Target, a DUF4878 domain-containing protein from Comamonas: MISRRTCLALGLAAGLSACFGSGPEATVKGFYAAVAAGDTDKAIGFLALQSVSANEMIMVKGKVQMMVAAGKTQIDANGGLQDVQIVSQQEQGEAALRVQLQVTFKNGKTDTDNMNLVKEKDGWKIRL

Starting binder, a 65-residue minibinder: QESSLSEEQLEKVFFQLFPIMLDNFRDFLDELEKSGEEVSIEKIIKFLEEMFEDFLEFFSKLIKN

Backbone model:
């Protein structure tokens, strides 16, 4: 009763992420928000890294740094990030998805992207 | 459909990526030194090839084909 409405209300801040944002869409939105902020460390937090060795992490870090730099430049060139939506998805086996995204910029322009997602113990992660 | 980046914006991205690649290469060499692994030309070339492939992947997406 009140706890259900309170849960929805608390979702407007940190609780919203816990109540509504545990799925694939929350992951892709969070990743793009980190890119728009130029926050490489936060962007890395959305990646599937459980099977990445210490040696491989150097390459992953460099790849994400370049991705964030290029992505932020594109986003800023279009006035900022407006929205990211999953427009279709395909199962890639158990607990794996390929998703097609529509990215909307504040100037009204759009772009498309594709991502591979895998479900880990702590949520959906992006597999590079 | 496309990001519509200007030539100036593409040049900016190009020059932002180079320092990142250089720093990442330095980190690779430092890790090889710490690990005690033999530094070979083959390992260096392979790492540089993978880095350059990543650079081309991201840069080509911005140009839009």
């Amino acid at each position: 009763m009140i706890s259900r409405r309170t849960c929805l209300a608390l979702g407007l801040a940190a609780g919203l992420s816990a109540c509504f944002g545990s799925g694939p869409e929350a992951t892709v939105k969070g990743f793009y928000a980190a890119v728009a902020a130029g926050d490489t460390d936060k962007a890395i937090g959305f990646l599937a890294l459980q099977s990445v060795s210490a040696n491989e992490m150097i390459m992953v870090k460099g790849k994400v740094q370049m991705m964030v730099a290029a992505g932020k430049t594109q986003i800023d060139a279009n006035g900022g990030l407006q929205d990211v939506q999953i427009v279709s998805q395909q199962e890639q086996g158990e607990a794996a998805l390929r998703v097609q995204l529509q990215v909307t910029f504040k100037n009204g322009k759009t772009d498309t992207d594709n991502m591979n997602l895998v479900k880990e113990k702590d949520g959906w992660k992006i597999r590079l | 459909q496309e990001s519509s980046l200007s030539e100036e914006q593409l040049e900016k991205v190009f020059f932002q990526l180079f320092p990142i690649m250089l720093d990442n290469f330095r980190d690779f060499l430092d890790e090889l030194e710490k690990s005690g692994e033999e530094v070979s030309i083959e390992k260096i070339i392979k790492f540089l090839e993978e880095m350059f492939e990543d650079f081309l992947e991201f840069f080509s997406k911005l140009i839009k084909n």

The target site is mostly helical, running from Asn55 to Gln74, with strand residues Asp111 and Asp113 nearby. Target Ile58, Met59, Met66, Met67 and Ala70 offer nonpolar surface around the positively charged Lys63, and the binder lays two helices against them. All structures here are modeled, and every binding outcome is a prediction drawn from them, not a measurement. Each design is built on and compared with the best so far, called the reference.

## Design 1

The p.Ser3Val+p.Phe47Tyr+p.Leu62Ala variant is predicted to bind more tightly than the starting binder. Binder Val3 loses serine's hydrogen bond to target Asn78. Binder Tyr47 keeps target Met59 but releases Ile58, and binder Ala62 keeps target Ala70 but releases Gln74. Although binder Phe55 now meets target Met66, the contacts do not readily explain the gain. This becomes the reference.

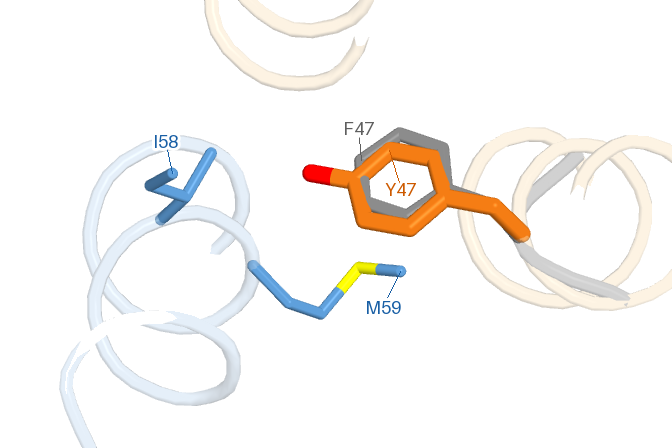
Binder p.Phe47Tyr beside target Ile58 and Met59, with the old side chain gray, the new one orange and target residues blue. Throughout, dashed lines are the polar contacts of just the one model drawn; only those that persist from model to model count as bonds in the text.

## Design 2

Bottom line on p.Gln16Ser+p.Glu37Tyr+p.Asn65Tyr: much poorer predicted binding. Binder Ser16 still hydrogen-bonds to target Thr73, binder Tyr37 finds no lasting partner, and binder Tyr65 rests on target Gln74. Binder Asn24 moves its hydrogen bond from the backbone of target Ile58 to that of Gly62, perhaps reflecting a shifted fit.

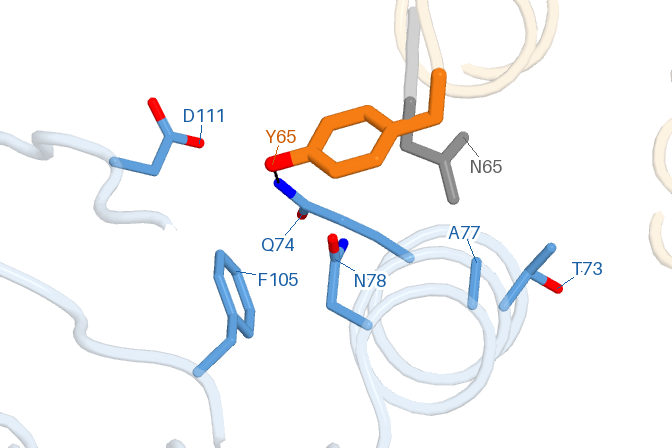
Binder p.Asn65Tyr near target Gln74, Ala77 and Asn78.

## Design 3

Variant p.Ile20Phe+p.Glu31Asp+p.Glu37Pro shows a large computed loss in affinity, with no reliable bound arrangement. Binder Ile20 had fitted against target Gln65 and Met66, where a rigid ring may not sit well. Shortening binder residue 31 could also cost its contact with target Ile58.

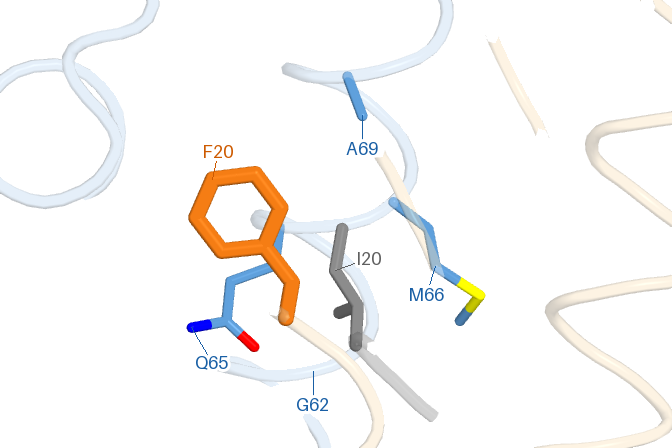
Binder p.Ile20Phe near target Gln65 and Met66.

## Design 4

The p.Glu2Asp+p.Gln16Lys+p.Glu31Tyr variant is expected to bind more avidly than the reference. Binder Glu31 touched only target Ile58, whereas tyrosine spreads across target Ala54, Asn55 and Ile58. That broader cover plausibly helps, though it is not tested alone. Binder Lys16 preserves the hydrogen bond to target Thr73, and binder Asp2 stays clear of the interface. All three mutations carry forward.

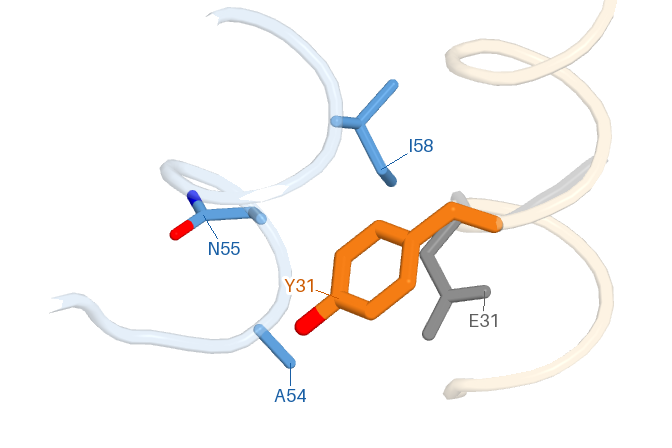
Binder p.Glu31Tyr beside target Ala54, Asn55 and Ile58.

## Design 5

The modeled complex with p.Phe28Trp+p.Tyr47Leu+p.Asp54Glu is less tight than the reference. Binder Trp28 leans more fully on target Ile58, while binder Leu47 and Glu54 retain target Met59 and Lys63, respectively. Binder Glu50, however, loses target Met59, so packing around that methionine may suffer.

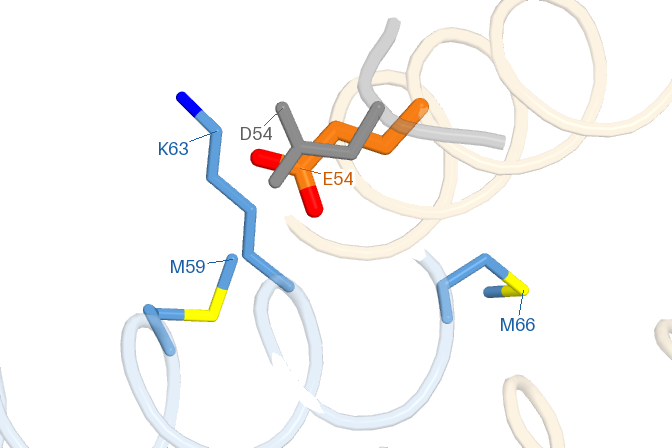
Binder p.Asp54Glu near target Met59, Lys63 and Met66.

## Design 6

For p.Lys16Gly+p.Tyr31Lys+p.Phe58Arg, the prediction is far poorer binding, and the binder's placement is uncertain. Binder Phe58 had covered target Lys63, Met66, Met67 and Ala70, so arginine would bring positive charge to a greasy patch beside a lysine. The other mutations remove the binder's Tyr31 ring and its side-chain hydrogen bond to target Thr73.

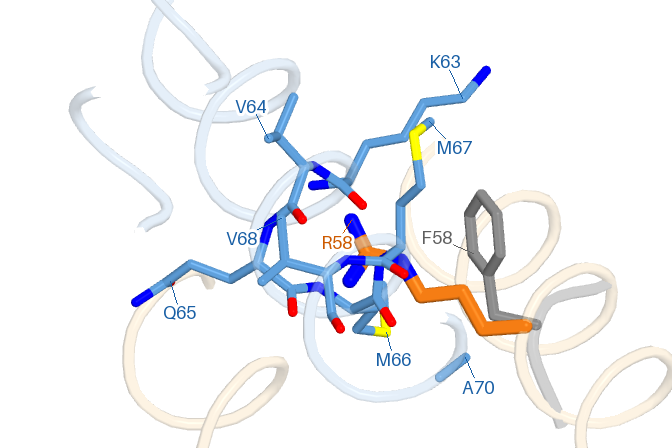
Binder p.Phe58Arg, laid onto the earlier design's pose, near target Lys63, Met66, Met67 and Ala70.

## Design 7

Variant p.Asn24Trp+p.Asp27Met+p.Tyr31Asn gives a predicted loss in affinity. Binder Trp24 keeps the hydrogen bond to the backbone of target Ile58 and adds contacts with target Met59, Lys63 and Met66. Binder Met27 only grazes target Ile58, and binder Asn31 hydrogen-bonds to target Asn55 but loses Ala54. Meanwhile, binder Leu17 and Glu50 lose target Met66 and Met59, respectively, suggesting that new bulk displaces existing packing.

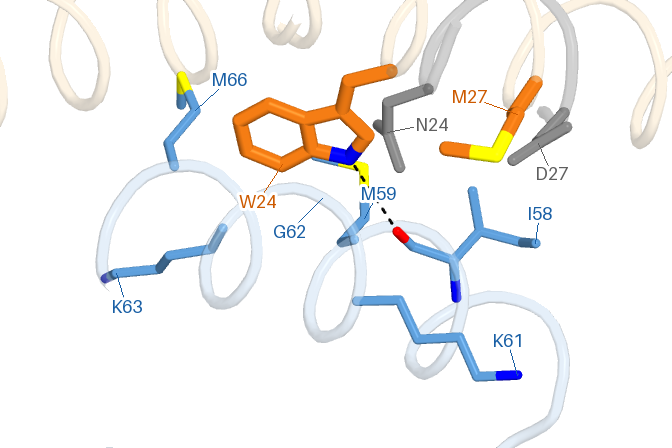
Binder p.Asn24Trp+p.Asp27Met near target Ile58, Met59, Gly62, Lys63 and Met66.

## Design 8

The p.Glu33Lys+p.Met51Leu+p.Phe58Ile variant is predicted to bind more avidly than the reference. Binder Ile58 holds target Lys63, Met66 and Met67 but gives up Ala70, which binder Leu17 picks up. Binder Leu51 loosens its contact with target Met59, and binder Lys33 has no regular partner. A salt bridge appears between binder Lys61 and target Asp113. Smaller side chains may let the helices settle better, though no single mutation can claim the credit. This is the new reference.

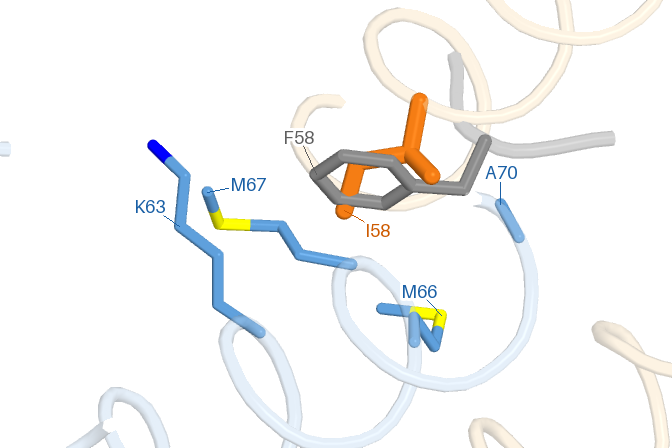
Binder p.Phe58Ile beside target Lys63, Met66, Met67 and Ala70.

## Design 9

The p.Ile20Gly+p.Tyr47Asn+p.Asp54Ser variant is predicted to bind far less tightly, with no trustworthy model of the complex. Glycine removes the side chain facing target Gln65 and Met66 and tends to destabilize helices. Asparagine offers target Met59 less nonpolar surface, and serine cannot form a salt bridge with target Lys63.

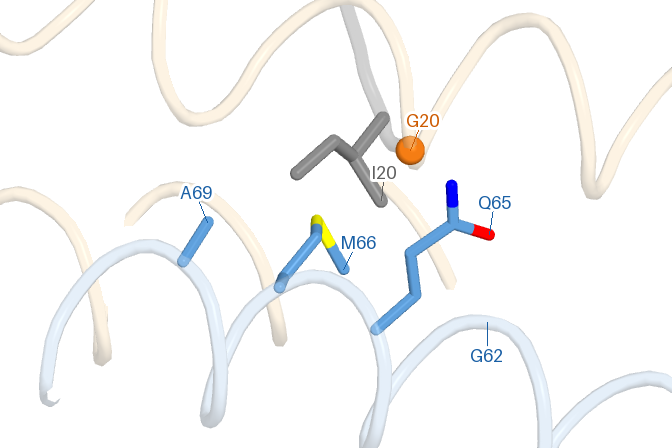
Binder p.Ile20Gly near target Gln65 and Met66.

## Design 10

Bottom line on p.Asp27His+p.Phe28Val+p.Phe55Tyr: much poorer computed binding. Binder His27 and Val28 merely brush the target. Binder Tyr55 still meets target Met66, but its hydroxyl may be costly to bury. Binder Asn24 again switches from target Ile58 to Gly62, and the binder loses its salt bridge to target Asp113 and its contact with target Gln74.

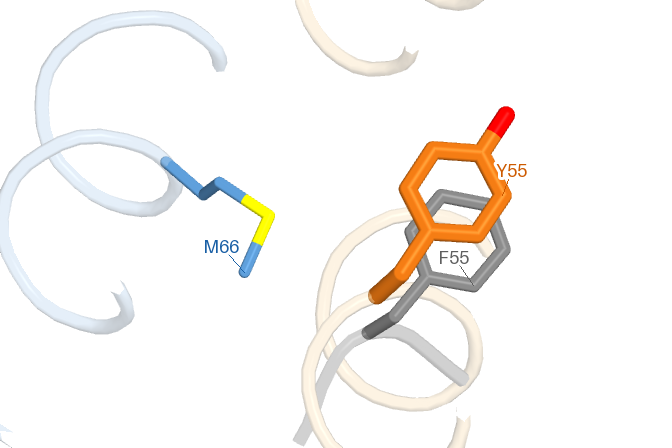
Binder p.Phe55Tyr beside target Met66.

## Design 11

Variant p.Leu17Val+p.Asp27Ile+p.Ile58Trp shows a steep predicted loss in affinity and cannot be placed with confidence. Binder Leu17 and Ile58 had both pressed on target Met66. Valine may fall short of it, while tryptophan may crowd it. Binder residue 27 had little contact to lose.

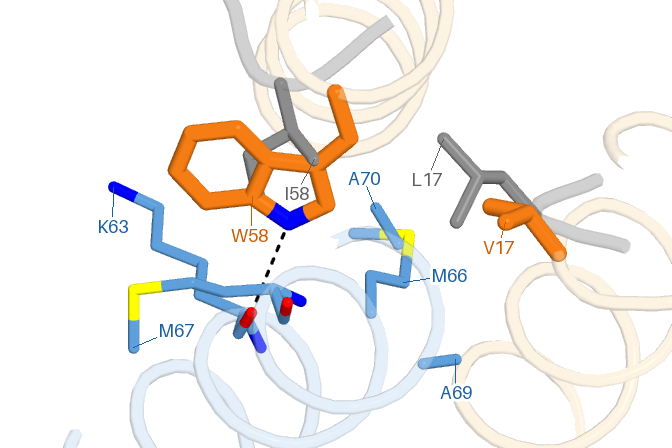
Binder p.Ile58Trp+p.Leu17Val near target Lys63, Met66, Met67 and Ala70.

## Design 12

The p.Leu17Phe+p.Ile20Trp+p.Leu51Ala variant is expected to bind far less avidly, and its docking is unresolved. Two large rings replace the binder's aliphatic side chains over target Gln65, Met66 and Ala70, possibly holding the helices apart. Binder Ala51 could also leave a gap where leucine skimmed target Met59 and Met66.

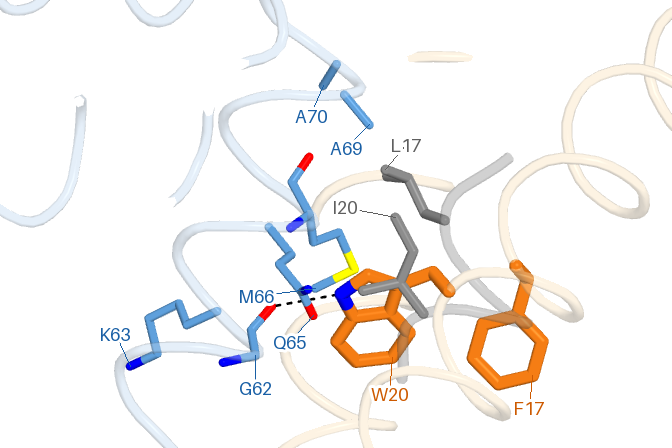
Binder p.Ile20Trp+p.Leu17Phe near target Gln65, Met66, Ala69 and Ala70.

## Design 13

The modeled complex with p.Tyr31His+p.Glu50Arg+p.Asp54Ser is about as tight as the reference. Binder His31 keeps a ring on target Ile58 and hydrogen-bonds to target Asn55. Binder Ser54 forfeits the salt bridge to target Lys63, while binder Arg50 gains one with target Glu56 and retains Met59. These changes may offset each other, and serine alone seems unlikely to explain design 9. The reference stays.

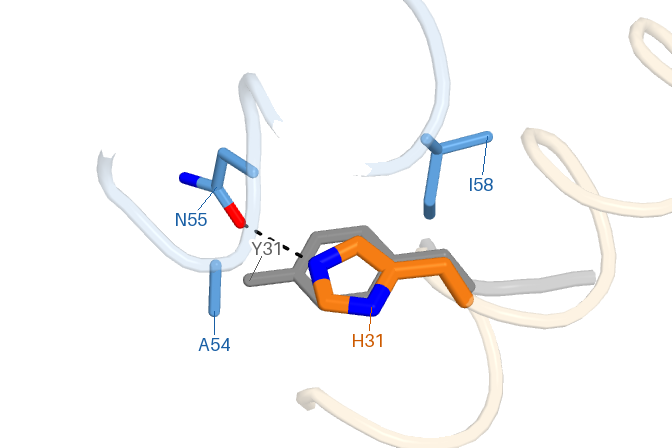
Binder p.Tyr31His beside target Ala54, Asn55 and Ile58.

## Design 14

For p.Ile20Asn+p.Asp27Trp+p.Tyr31Gln, predicted binding is much poorer, with no dependable binding geometry. Binder Asn20 would put a polar amide against target Met66, and binder Gln31 removes the ring from target Asn55 and Ile58. Binder Trp27 adds bulk at the rim.

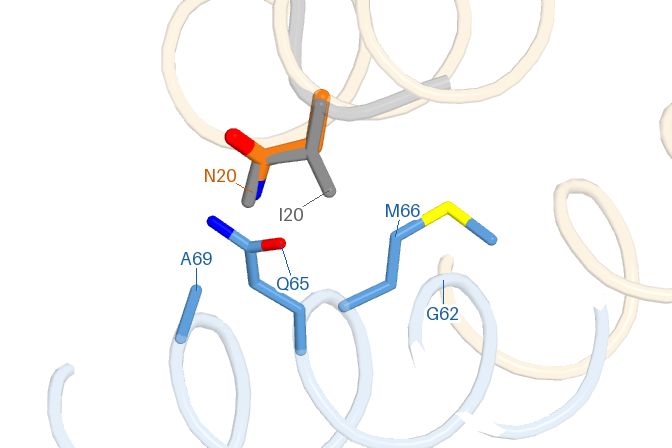
Binder p.Ile20Asn, laid onto the earlier design's pose, near target Gln65 and Met66.

## Design 15

Variant p.Leu17Ile+p.Phe55Trp+p.Ile58Phe suffers a large computed loss in affinity, leaving its position on the target in doubt. All three binder positions had contacted target Met66. Phenylalanine served at binder position 58 in earlier references, so suspicion falls more on the altered branching at 17, the larger ring at 55, or the combination.

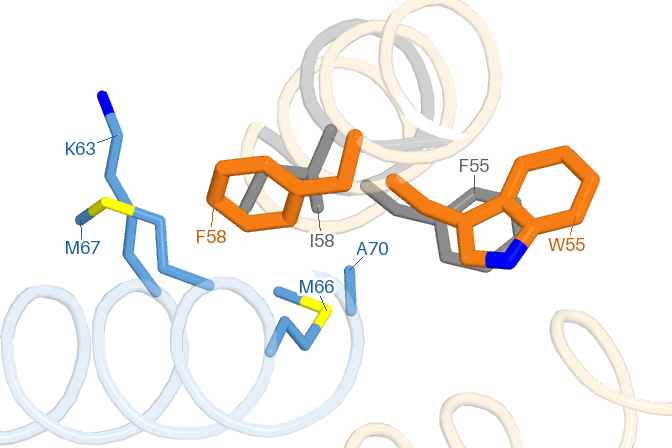
Binder p.Ile58Phe+p.Phe55Trp near target Lys63, Met66, Met67 and Ala70.

## Design 16

The p.Tyr47Phe+p.Glu50Leu+p.Ser60Met variant is expected to bind about as well as the reference. Binder Phe47 and Leu50 both hold target Met59, and the phenylalanine regains target Ile58, while binder Leu17 loses target Ala70. Binder Met60 makes no lasting contact. Extra hydrophobicity here brings no evident benefit, and the reference stays.

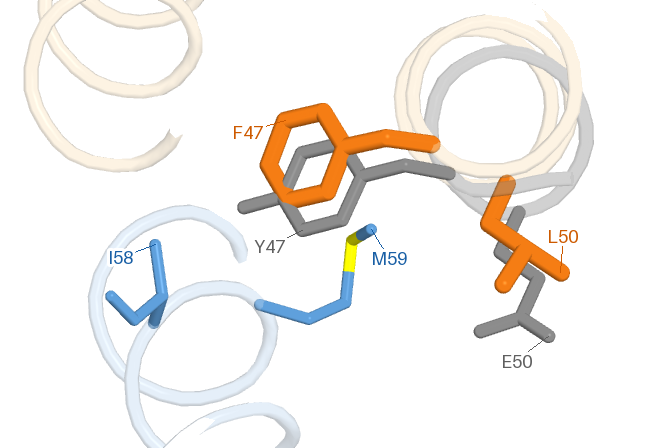
Binder p.Tyr47Phe+p.Glu50Leu beside target Ile58 and Met59.

## Design 17

The p.Met21Leu+p.Leu51Phe+p.Ile58Ala variant is predicted to bind less tightly than the reference. Binder Leu21 remains marginal and binder Phe51 engages target Met59, but binder Ala58 reaches only target Met66, probably leaving Lys63 and Met67 poorly covered. Binder Tyr47 gains a hydrogen bond to target Asn55, yet the bridge to target Asp113 disappears and binder Asn24 shifts to target Gly62.

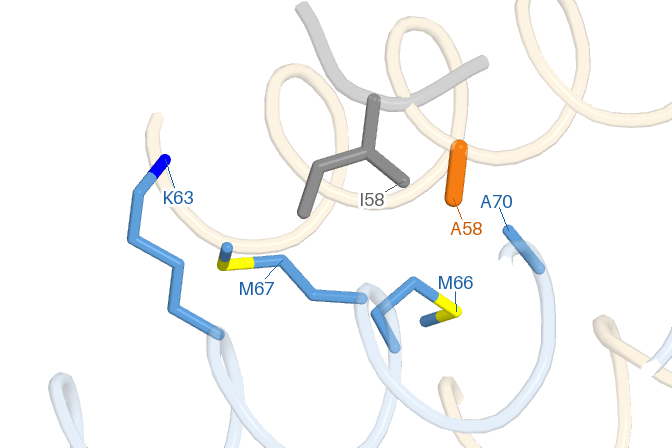
Binder p.Ile58Ala near target Lys63, Met66, Met67 and Ala70.

## What this target wants

Design 8 is the best overall, with a confidently modeled interface and far stronger predicted binding than the starting binder. It combines the mutations of designs 1, 4 and 8.

Final binder: QDVSLSEEQLEKVFFKLFPIMLDNFRDFLDYLKKSGEEVSIEKIIKYLEELFEDFLEIFSKAIKN

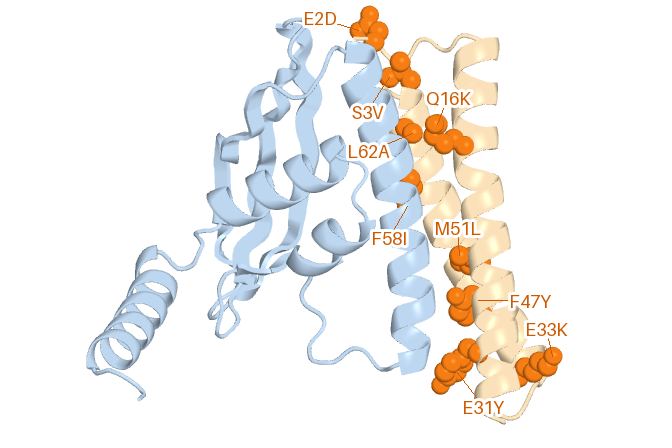
The final complex, with the target pale blue, the binder pale orange and side chains that differ from the start shown as orange spheres.

Because mutations come in threes, preferences at single positions are inferences. The predictions favor a closely fitted nonpolar cluster around target Met66, made of binder Leu17, Ile20, Phe55 and Ile58. Every design that alters binder position 17, 20 or 55 fares much worse. Binder position 58 suits a medium or moderately large hydrophobic residue, with isoleucine in the best design and phenylalanine workable earlier.

Toward one end of the site, the models favor tyrosine or histidine at binder position 31, over target Asn55 and Ile58, and tyrosine or phenylalanine at 47, over target Met59. Binder Asn24 hydrogen-bonds to the backbone of target Ile58, and its switch to target Gly62 accompanies weaker predicted binding each time.

Charges sit around this core: binder Asp54 and Glu57 pair with target Lys63, and binder Lys61 with target Asp113. Binder positions 50 and 54 appear more forgiving than the cluster. The predictions argue against putting tryptophan, glycine, or polar or charged groups into that cluster, and against adding bulk simply to make more contacts.